# Changing a nanobody's interface with Methanofollis acylphosphatase

The target is acylphosphatase from Methanofollis: MTGVHRIEMGVNGRVQGVGYRSFVAGCAARTGVSGYVRNLPDGTVEIVAEGDAADLATFLDAVEAQDEPVISVEGITISLTEPTGEFTGFDARFGDRKEEIFKRSMLALDLMKEVLKTEENLLAEQKKTNKLLEEILKIRQQ

The starting nanobody, numbered sequentially: DVQLVESGGGLVQPGGSLRLSCAASESISKIKVMAWYRQGPGEQRELVAVIMRSRYTSYADSVKGRFTISRDNAKNMVYLLMSNLRPEDTAVYYCNRFSPDPWGQGTQVTVSS

Predicted complex (target, then binder):
């Protein structure tokens, strides 16, 4: 099929529970590609898109979400497959609502754990600084 | 408008290595997706590897772990390093981008003992 291509993508990073599927749907609307986006159980996002090569190239570049503050794409895998013509638009697919809420809650907990680790590291550095100052004071009193 | 010239093909024994080169006539720094394709005898052209402007890469399953695509924006070059070559990798290899550019002449890779 000249002019029409199909890509199948796997996207990893902080891409679930952060509005990425809606972001991808916006990219598809601006480029005119058809297909779908959905979350996978392994934490990645699956994207299937069909369109001409120029539209797909623009779409691929946009879904990296370089300028988004919360979305963090860490890797993209791409497969070029035979177009099927099965899509009439671009569909942002959502899974089980309870499972989606659980995943968002787990992400929030992970982010809070990262903040707590950062605070622990800062406290540890403060303790090292205080210990060095105490040693310096002992030297000066001698 | 952008012209792409493939080179670096040749005859190689199974298990051997080759590096293909793709020279661009214009700057590739703003080209969103660069790719290598191949076409075996009597087969349709198939995608082998892609590299995005951000340097994310992806490969066909048949070449994962054996091929490496890279880009050097300063030299306007895209490369395909092929390792552990097999007879089924025999094909004409083409460099292109996702755009309505015409295909180049390609570079022949032949893997045979």
């Amino acid at each position: 099929m000249t002019g029409v291509h199909r890509i199948e993508m796997g996207v990893n990073g902080r891409v679930q529970g952060v509005g990425y599927r809606s972001f991808v749907a916006g990219c598809a609307a601006r480029t005119g590609v058809s297909g779908y986006v959905r979350n996978l159980p392994d934490g990645t996002v699956e994207i299937v898109a069909e369109g001409d090569a120029a539209d797909l190239a623009t779409f691929l570049d946009a879904v990296e979400a370089q300028d988004e503050p919360v979305i963090s794409v860490e890797g993209i895998t791409i497969s070029l497959t035979e177009p099927t013509g099965e899509f009439t638009g671009f569909d942002a697919r959502f899974g089980d609502r309870k499972e989606e809420i659980f995943k968002r809650s787990m992400l929030a907990l992970d982010l809070m754990k990262e903040v707590l680790k950062t605070e622990e590291n800062l406290l540890a550095e403060q303790k090292k600084t205080n210990k060095l100052l105490e040693e310096i004071l002992k030297i000066r009193q001698q | 408008d952008v012209q792409l010239v493939e080179s670096g093909g040749g005859l190689v024994q199974p298990g051997g290595s080759l590096r293909l080169s793709c020279a661009a006539s214009e700057s590739i720094s703003k080209i969103k997706v660069m790719a290598w394709y191949r076409q075996g005898p009597g087969e349709q052209r198939e995608l082998v590897a892609v590299i995005m402007r951000s340097r994310y890469t992806s490969y066909a399953d048949s070449v994962k772990g054996r091929f490496t695509i890279s880009r050097d924006n300063a030299k306007n070059m895209v490369y395909l390093l092929m390792s552990n070559l097999r007879p089924e990798d025999t094909a004409v290899y083409y460099c292109n981008r996702f755009s309505p550019d015409p295909w180049g002449q390609g570079t022949q890779v032949t893997v045979s003992s």

All structures and outcomes here come from computational prediction, not from measurement.

## Trial 1: S54N+F98L

Binder Ser54 in CDR2 hydrogen-bonds to target Glu64, and Phe98 in CDR3 rests against target Ala53, Ala57 and Leu60. Does S54N+F98L make the association less stable?

Result: Yes, it is predicted to be less stable. No reliable pose emerges to show which change is responsible.

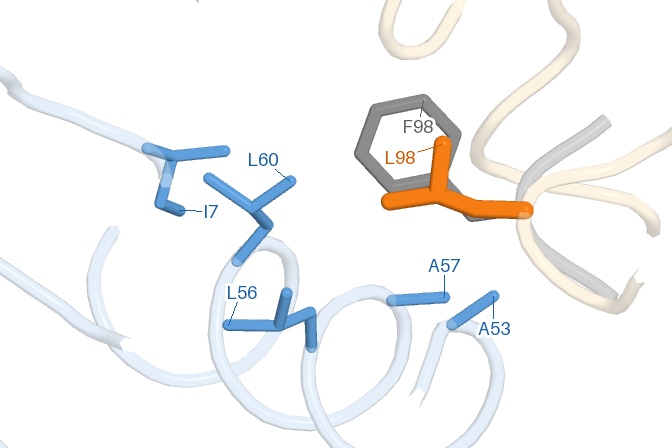
F98L beside target Ala53, Ala57 and Leu60, with the old side chain gray, the new one orange and target residues blue. In every panel, a dashed line is a polar contact in that particular model; some don't hold up in repeat predictions, and the text doesn't count them.

## Trial 2: M52S+S58I

In CDR2, Met52 touches target Leu60, Glu64 and Ile76, while Ser58 touches target Ile78 and hydrogen-bonds to its backbone. Would M52S+S58I hurt binding?

Result: Yes, it is predicted to hurt. The pose is uncertain, but losing both a long nonpolar side chain and a hydroxyl could be costly.

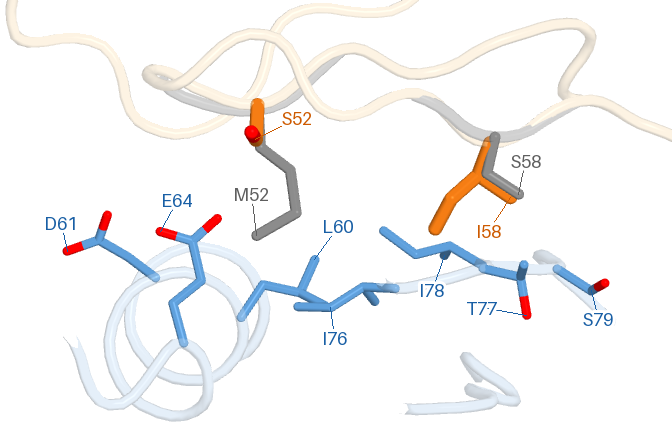
M52S+S58I, laid onto the earlier pose, near target Leu60, Ile76 and Ile78.

## Trial 3: M52R

Binder Met52 spans the target's helix (Leu60, Glu64) and strand (Ile76). What happens to binding with M52R?

Result: It probably deteriorates, and the binder cannot be placed confidently. Arginine could pair with target Glu64, but its charge may sit poorly between leucine and isoleucine.

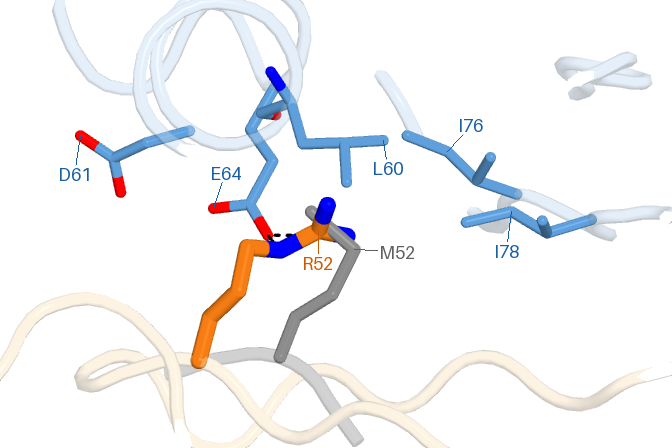
M52R near target Leu60, Glu64 and Ile76.

## Trial 4: F98L

Binder Phe98 covers Ala53, Ala57 and Leu60 on the target's helix. With F98L alone, would the complex be more or less stable?

Result: Less stable, by prediction, with no dependable pose. Leucine is also hydrophobic, so the ring's size or shape likely matters.

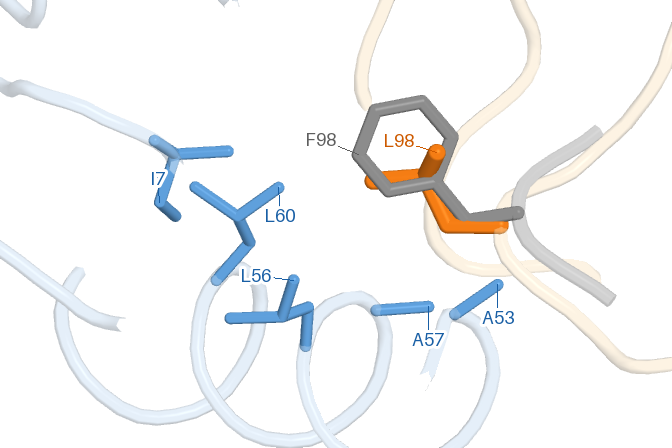
F98L near target Ala53, Ala57 and Leu60.

## Trial 5: S54K+S99Y

Binder Ser54 hydrogen-bonds to target Glu64, and Ser99 in CDR3 grazes target Ala53. Does S54K+S99Y make a weaker binder?

Result: Yes, it is predicted to be weaker. Both side chains grow, but without a trustworthy pose the cause remains open.

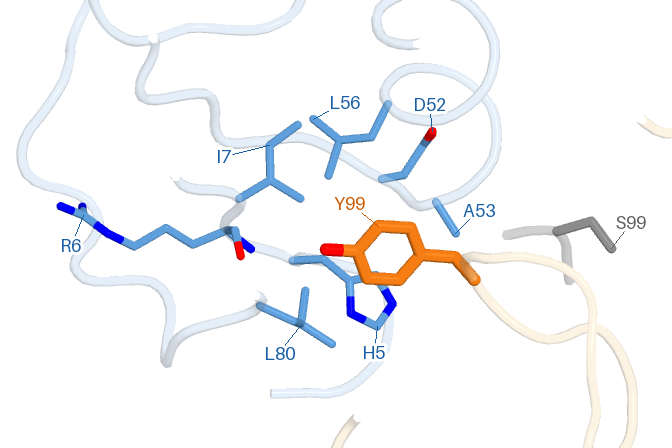
S99Y, laid onto the earlier pose, near target His5, Ala53 and Leu80.

## Trial 6: K32R+R53S

Lys32 in CDR1 touches target Thr58 and Asp61, and Arg53 in CDR2 forms a salt bridge with that aspartate. Does K32R+R53S destabilize the association?

Result: Yes, the computed association is less stable. The new contacts are unresolved, though serine's inability to form the salt bridge may contribute.

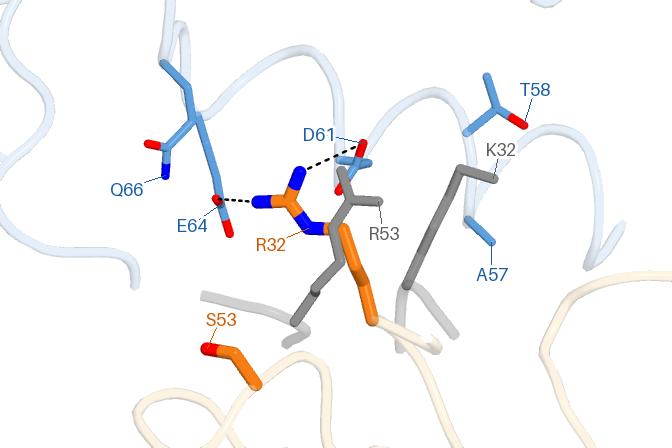
K32R+R53S near target Thr58 and Asp61.

## Trial 7: V33K

Val33 in CDR1 sits against target Ala57 and Leu60. Would V33K hurt how the binder sticks?

Result: Yes, it is expected to, so the starting design remains the running best. No clear pose forms, perhaps because lysine brings charge onto a nonpolar patch.

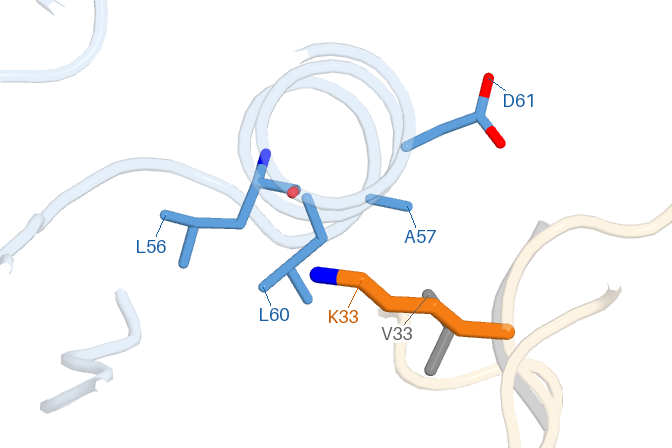
V33K, laid onto the earlier pose, near target Ala57 and Leu60.

## Trial 8: K32P+P100Q

Binder Lys32 touches target Thr58 and Asp61, while Pro100 in CDR3 has no consistent partner. What happens to binding with K32P+P100Q?

Result: Predicted binding improves greatly, making this the running best. Pro32 meets target Ala57 and Asp61, and Gln100 reaches target Ala53 and Ala54. Binder Ser99 picks up target His5, and binder Tyr56 trades packing against target Gly75 for Val73. Proline may stiffen CDR1 while glutamine covers more of the helix, but their contributions cannot be separated.

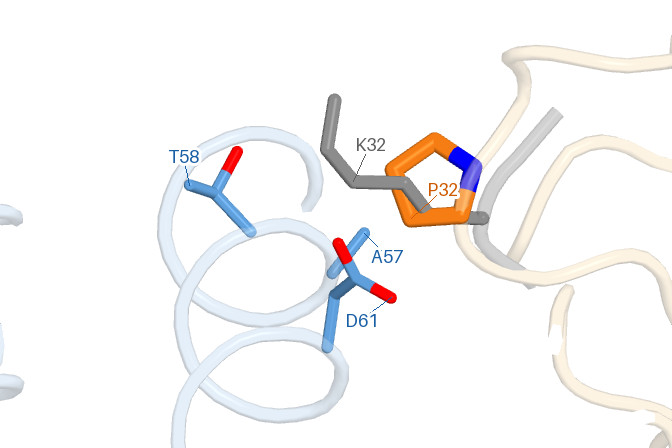
K32P near target Ala57, Thr58 and Asp61.

## Trial 9: Y56N

Tyr56 in CDR2 lies against target Glu64, Val73 and Glu74, hydrogen-bonding to the Val73 backbone. With Y56N, would the complex be more or less stable?

Result: More stable in the prediction, and the change is kept. Asn56 hydrogen-bonds to target Glu64. Binder Val50 gains target Ile78, while binder Pro32 loses target Ala57. A compact amide may suit this acidic spot and let CDR2 settle against the strand.

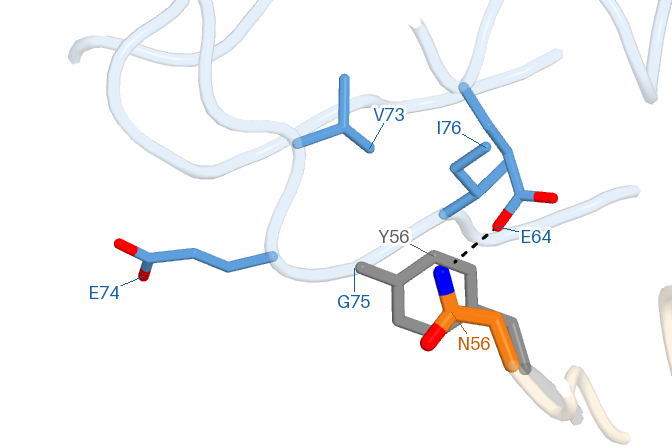
Y56N near target Glu64, Val73 and Glu74.

## Trial 10: V50M+S58D

In CDR2, Val50 touches target Ile78. Binder Ser58 touches target Thr77 and Ile78, hydrogen-bonding to the latter's backbone. Does V50M+S58D make a weaker binder?

Result: Yes, far weaker by prediction. Met50 reaches target Ile78 and Leu80, but Asp58 touches Ile78 without the hydrogen bond. Binder Phe98 also leaves target Ile7 and Leu60 for Ala53. The lost bond and disturbed packing probably outweigh methionine's reach.

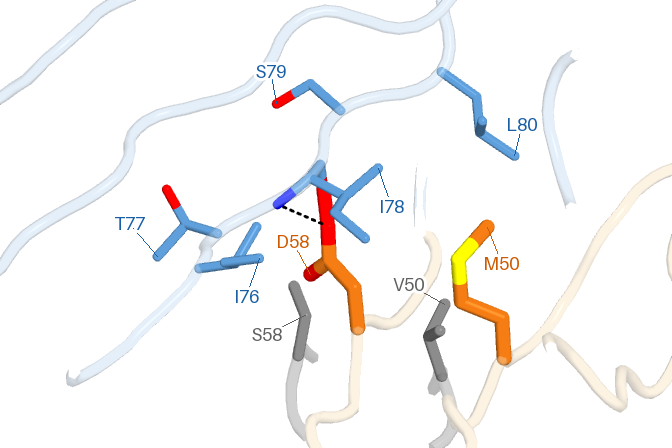
V50M+S58D near target Thr77, Ile78 and Leu80.

## Trial 11: V33M+S54F

Binder Val33 contacts target Ala57 and Leu60, and binder Ser54 hydrogen-bonds to target Glu64. Does V33M+S54F make the association less stable?

Result: Yes, much less stable as modelled. Met33 keeps valine's partners, and Phe54 lies against target Glu64 and Gln66. Replacing a hydroxyl with a nonpolar ring beside a carboxylate is a plausible cost, though methionine's bulk may also matter.

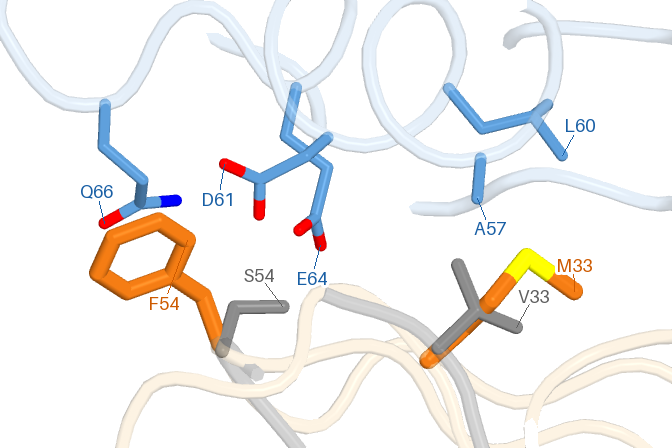
V33M+S54F near target Ala57, Leu60, Glu64 and Gln66.

## Trial 12: P32A+F98Y

Binder Pro32 touches target Asp61, and binder Phe98 now nestles among target Ile7, Ala57, Leu60 and Leu80. Would P32A+F98Y hurt binding?

Result: Yes, it is predicted to hurt badly. Ala32 still touches Asp61, but Tyr98 loses both target leucines. Its hydroxyl may fit this hydrophobic site poorly, and alanine may loosen CDR1.

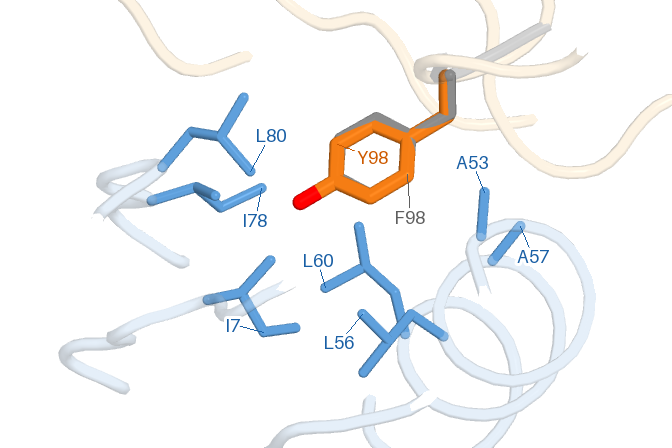
F98Y near target Ile7, Ala57, Leu60 and Leu80.

## Trial 13: S29A+S99E

Ser29 in CDR1 makes no lasting contact, and binder Ser99 only brushes target His5, Ala53 and Leu80. What happens to binding with S29A+S99E?

Result: It probably improves, and both changes join the running best. Glu99 settles against target His5 and Leu80, Ala29 still has no steady partner, and binder Phe98 loses target Ala57. Glutamate's longer reach may help, although an indirect effect of alanine is also possible.

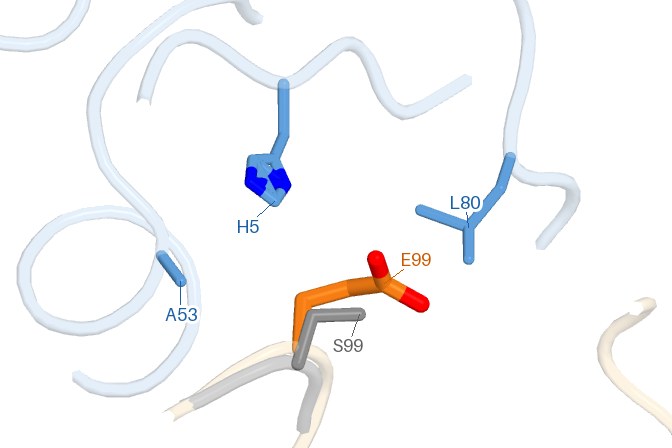
S99E near target His5, Ala53 and Leu80.

## Trial 14: N56P+S58I

Binder Asn56 hydrogen-bonds to target Glu64 and touches Ile76, while binder Ser58 bonds to the target's Ile78 backbone. With N56P+S58I, would the complex be more or less stable?

Result: Far less stable, as computed. Pro56 touches target Glu64, and Ile58 touches target Ile76 and Ile78, but neither side chain can donate a hydrogen bond. That likely contributes, as may the lost contacts of binder Val50 and Met52 with the strand.

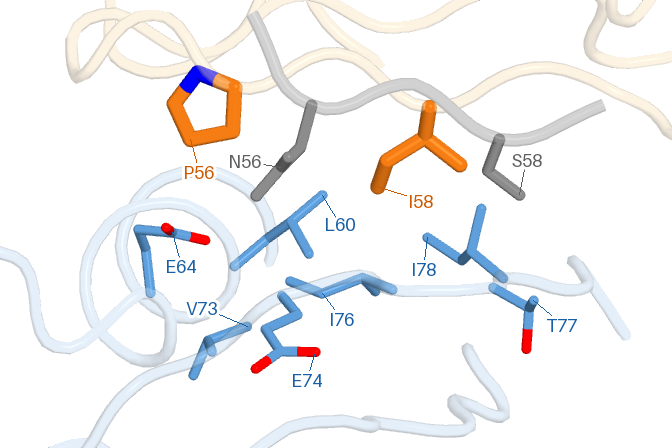
N56P+S58I near target Glu64, Ile76 and Ile78.

## Trial 15: V33Y+F98Y

Binder Val33 meets target Ala57 and Leu60, and binder Phe98 meets target Ile7, Leu60, Ile78 and Leu80. Does V33Y+F98Y make a weaker binder?

Result: Yes, it is predicted to be much weaker. No convincing pose appears, but two tyrosines might crowd this nonpolar surface.

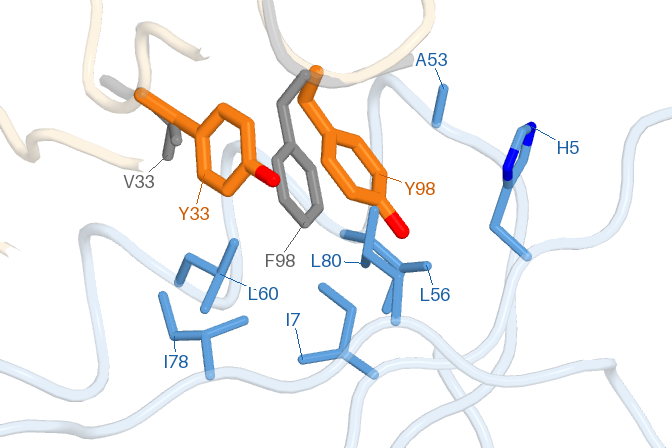
V33Y+F98Y near target Ile7, Leu60, Ile78 and Leu80.

## Trial 16: R53V+S54R

Binder Arg53 pairs with target Asp61, and binder Ser54 hydrogen-bonds to target Glu64. Does R53V+S54R destabilize the association?

Result: Yes, predicted stability falls sharply. Val53 scarcely reaches Asp61, Arg54 lies against target Gln66, and binder Met52 loses target Leu60. An arginine one position along apparently replaces neither the salt bridge nor the hydrogen bond.

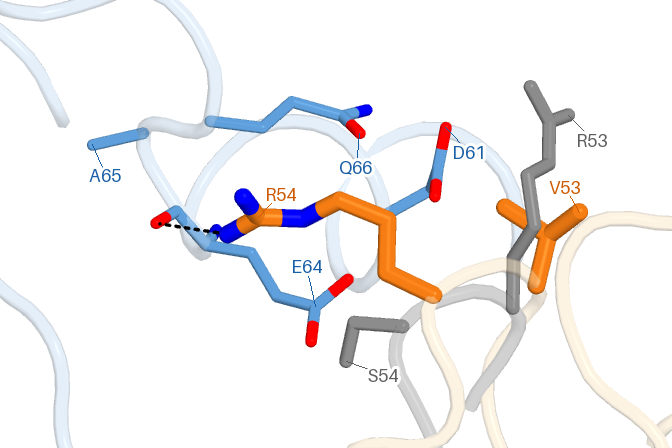
R53V+S54R near target Asp61, Glu64 and Gln66.

## Trial 17: N56R+E99Q

Binder Asn56 hydrogen-bonds to target Glu64 and touches Ile76, and binder Glu99 rests on target His5 and Leu80. Would N56R+E99Q hurt binding?

Result: No, little effect is predicted, and the running best stands. Arg56 forms a salt bridge with target Glu64 and hydrogen-bonds to the backbones of target Val73 and Glu74. Gln99 keeps its partners and hydrogen-bonds to target His5. The added bonds leave the level outcome unexplained, though shedding water and ordering a flexible arginine could offset them.

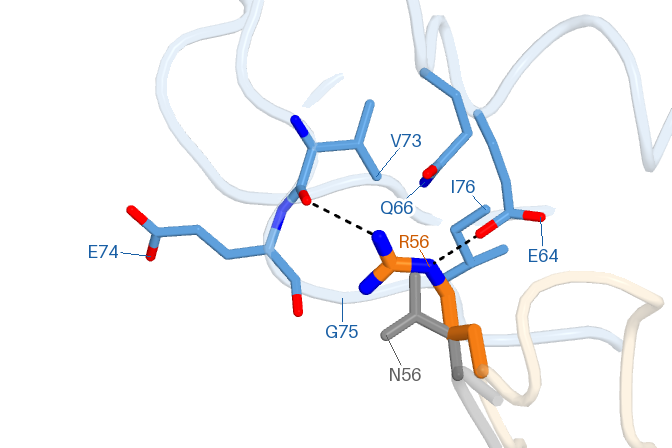
N56R near target Glu64, Val73 and Glu74.

## The final design

The best design carries S29A+K32P+Y56N+S99E+P100Q. It is predicted to bind far better than the start, with a confidently modelled interface.

Its sequence: DVQLVESGGGLVQPGGSLRLSCAASESIAKIPVMAWYRQGPGEQRELVAVIMRSRNTSYADSVKGRFTISRDNAKNMVYLLMSNLRPEDTAVYYCNRFEQDPWGQGTQVTVSS

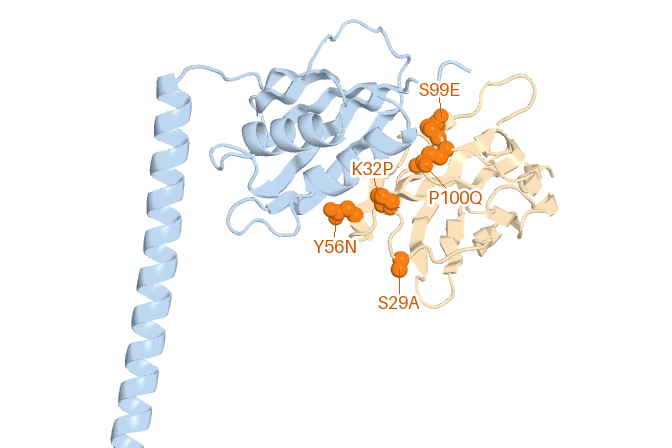
The final complex, with the target pale blue, the binder pale orange and side chains that differ from the start as orange spheres.

## What does this target want from a binder?

The predictions favor nonpolar side chains across the target's helix and neighboring strands. Binder Val33, Leu47, Val50, Met52 and Phe98 together cover target Ile7, Ala57, Leu60, Ile76, Ile78 and Leu80.

Around that patch, they favor well-placed polar groups: Arg53 for target Asp61, Ser54 and Asn56 for target Glu64, and Ser58 for the target's Ile78 backbone. Binder Pro32 with Gln100, and Glu99 with Ala29, are favored as pairs, while Arg56 with Gln99 is tolerated.

Single changes argue against positive charge at binder positions 33 and 52, and against leucine at 98. Paired changes argue, less directly, against tyrosine at 98, larger residues at 54, and giving up Arg53 or Ser58.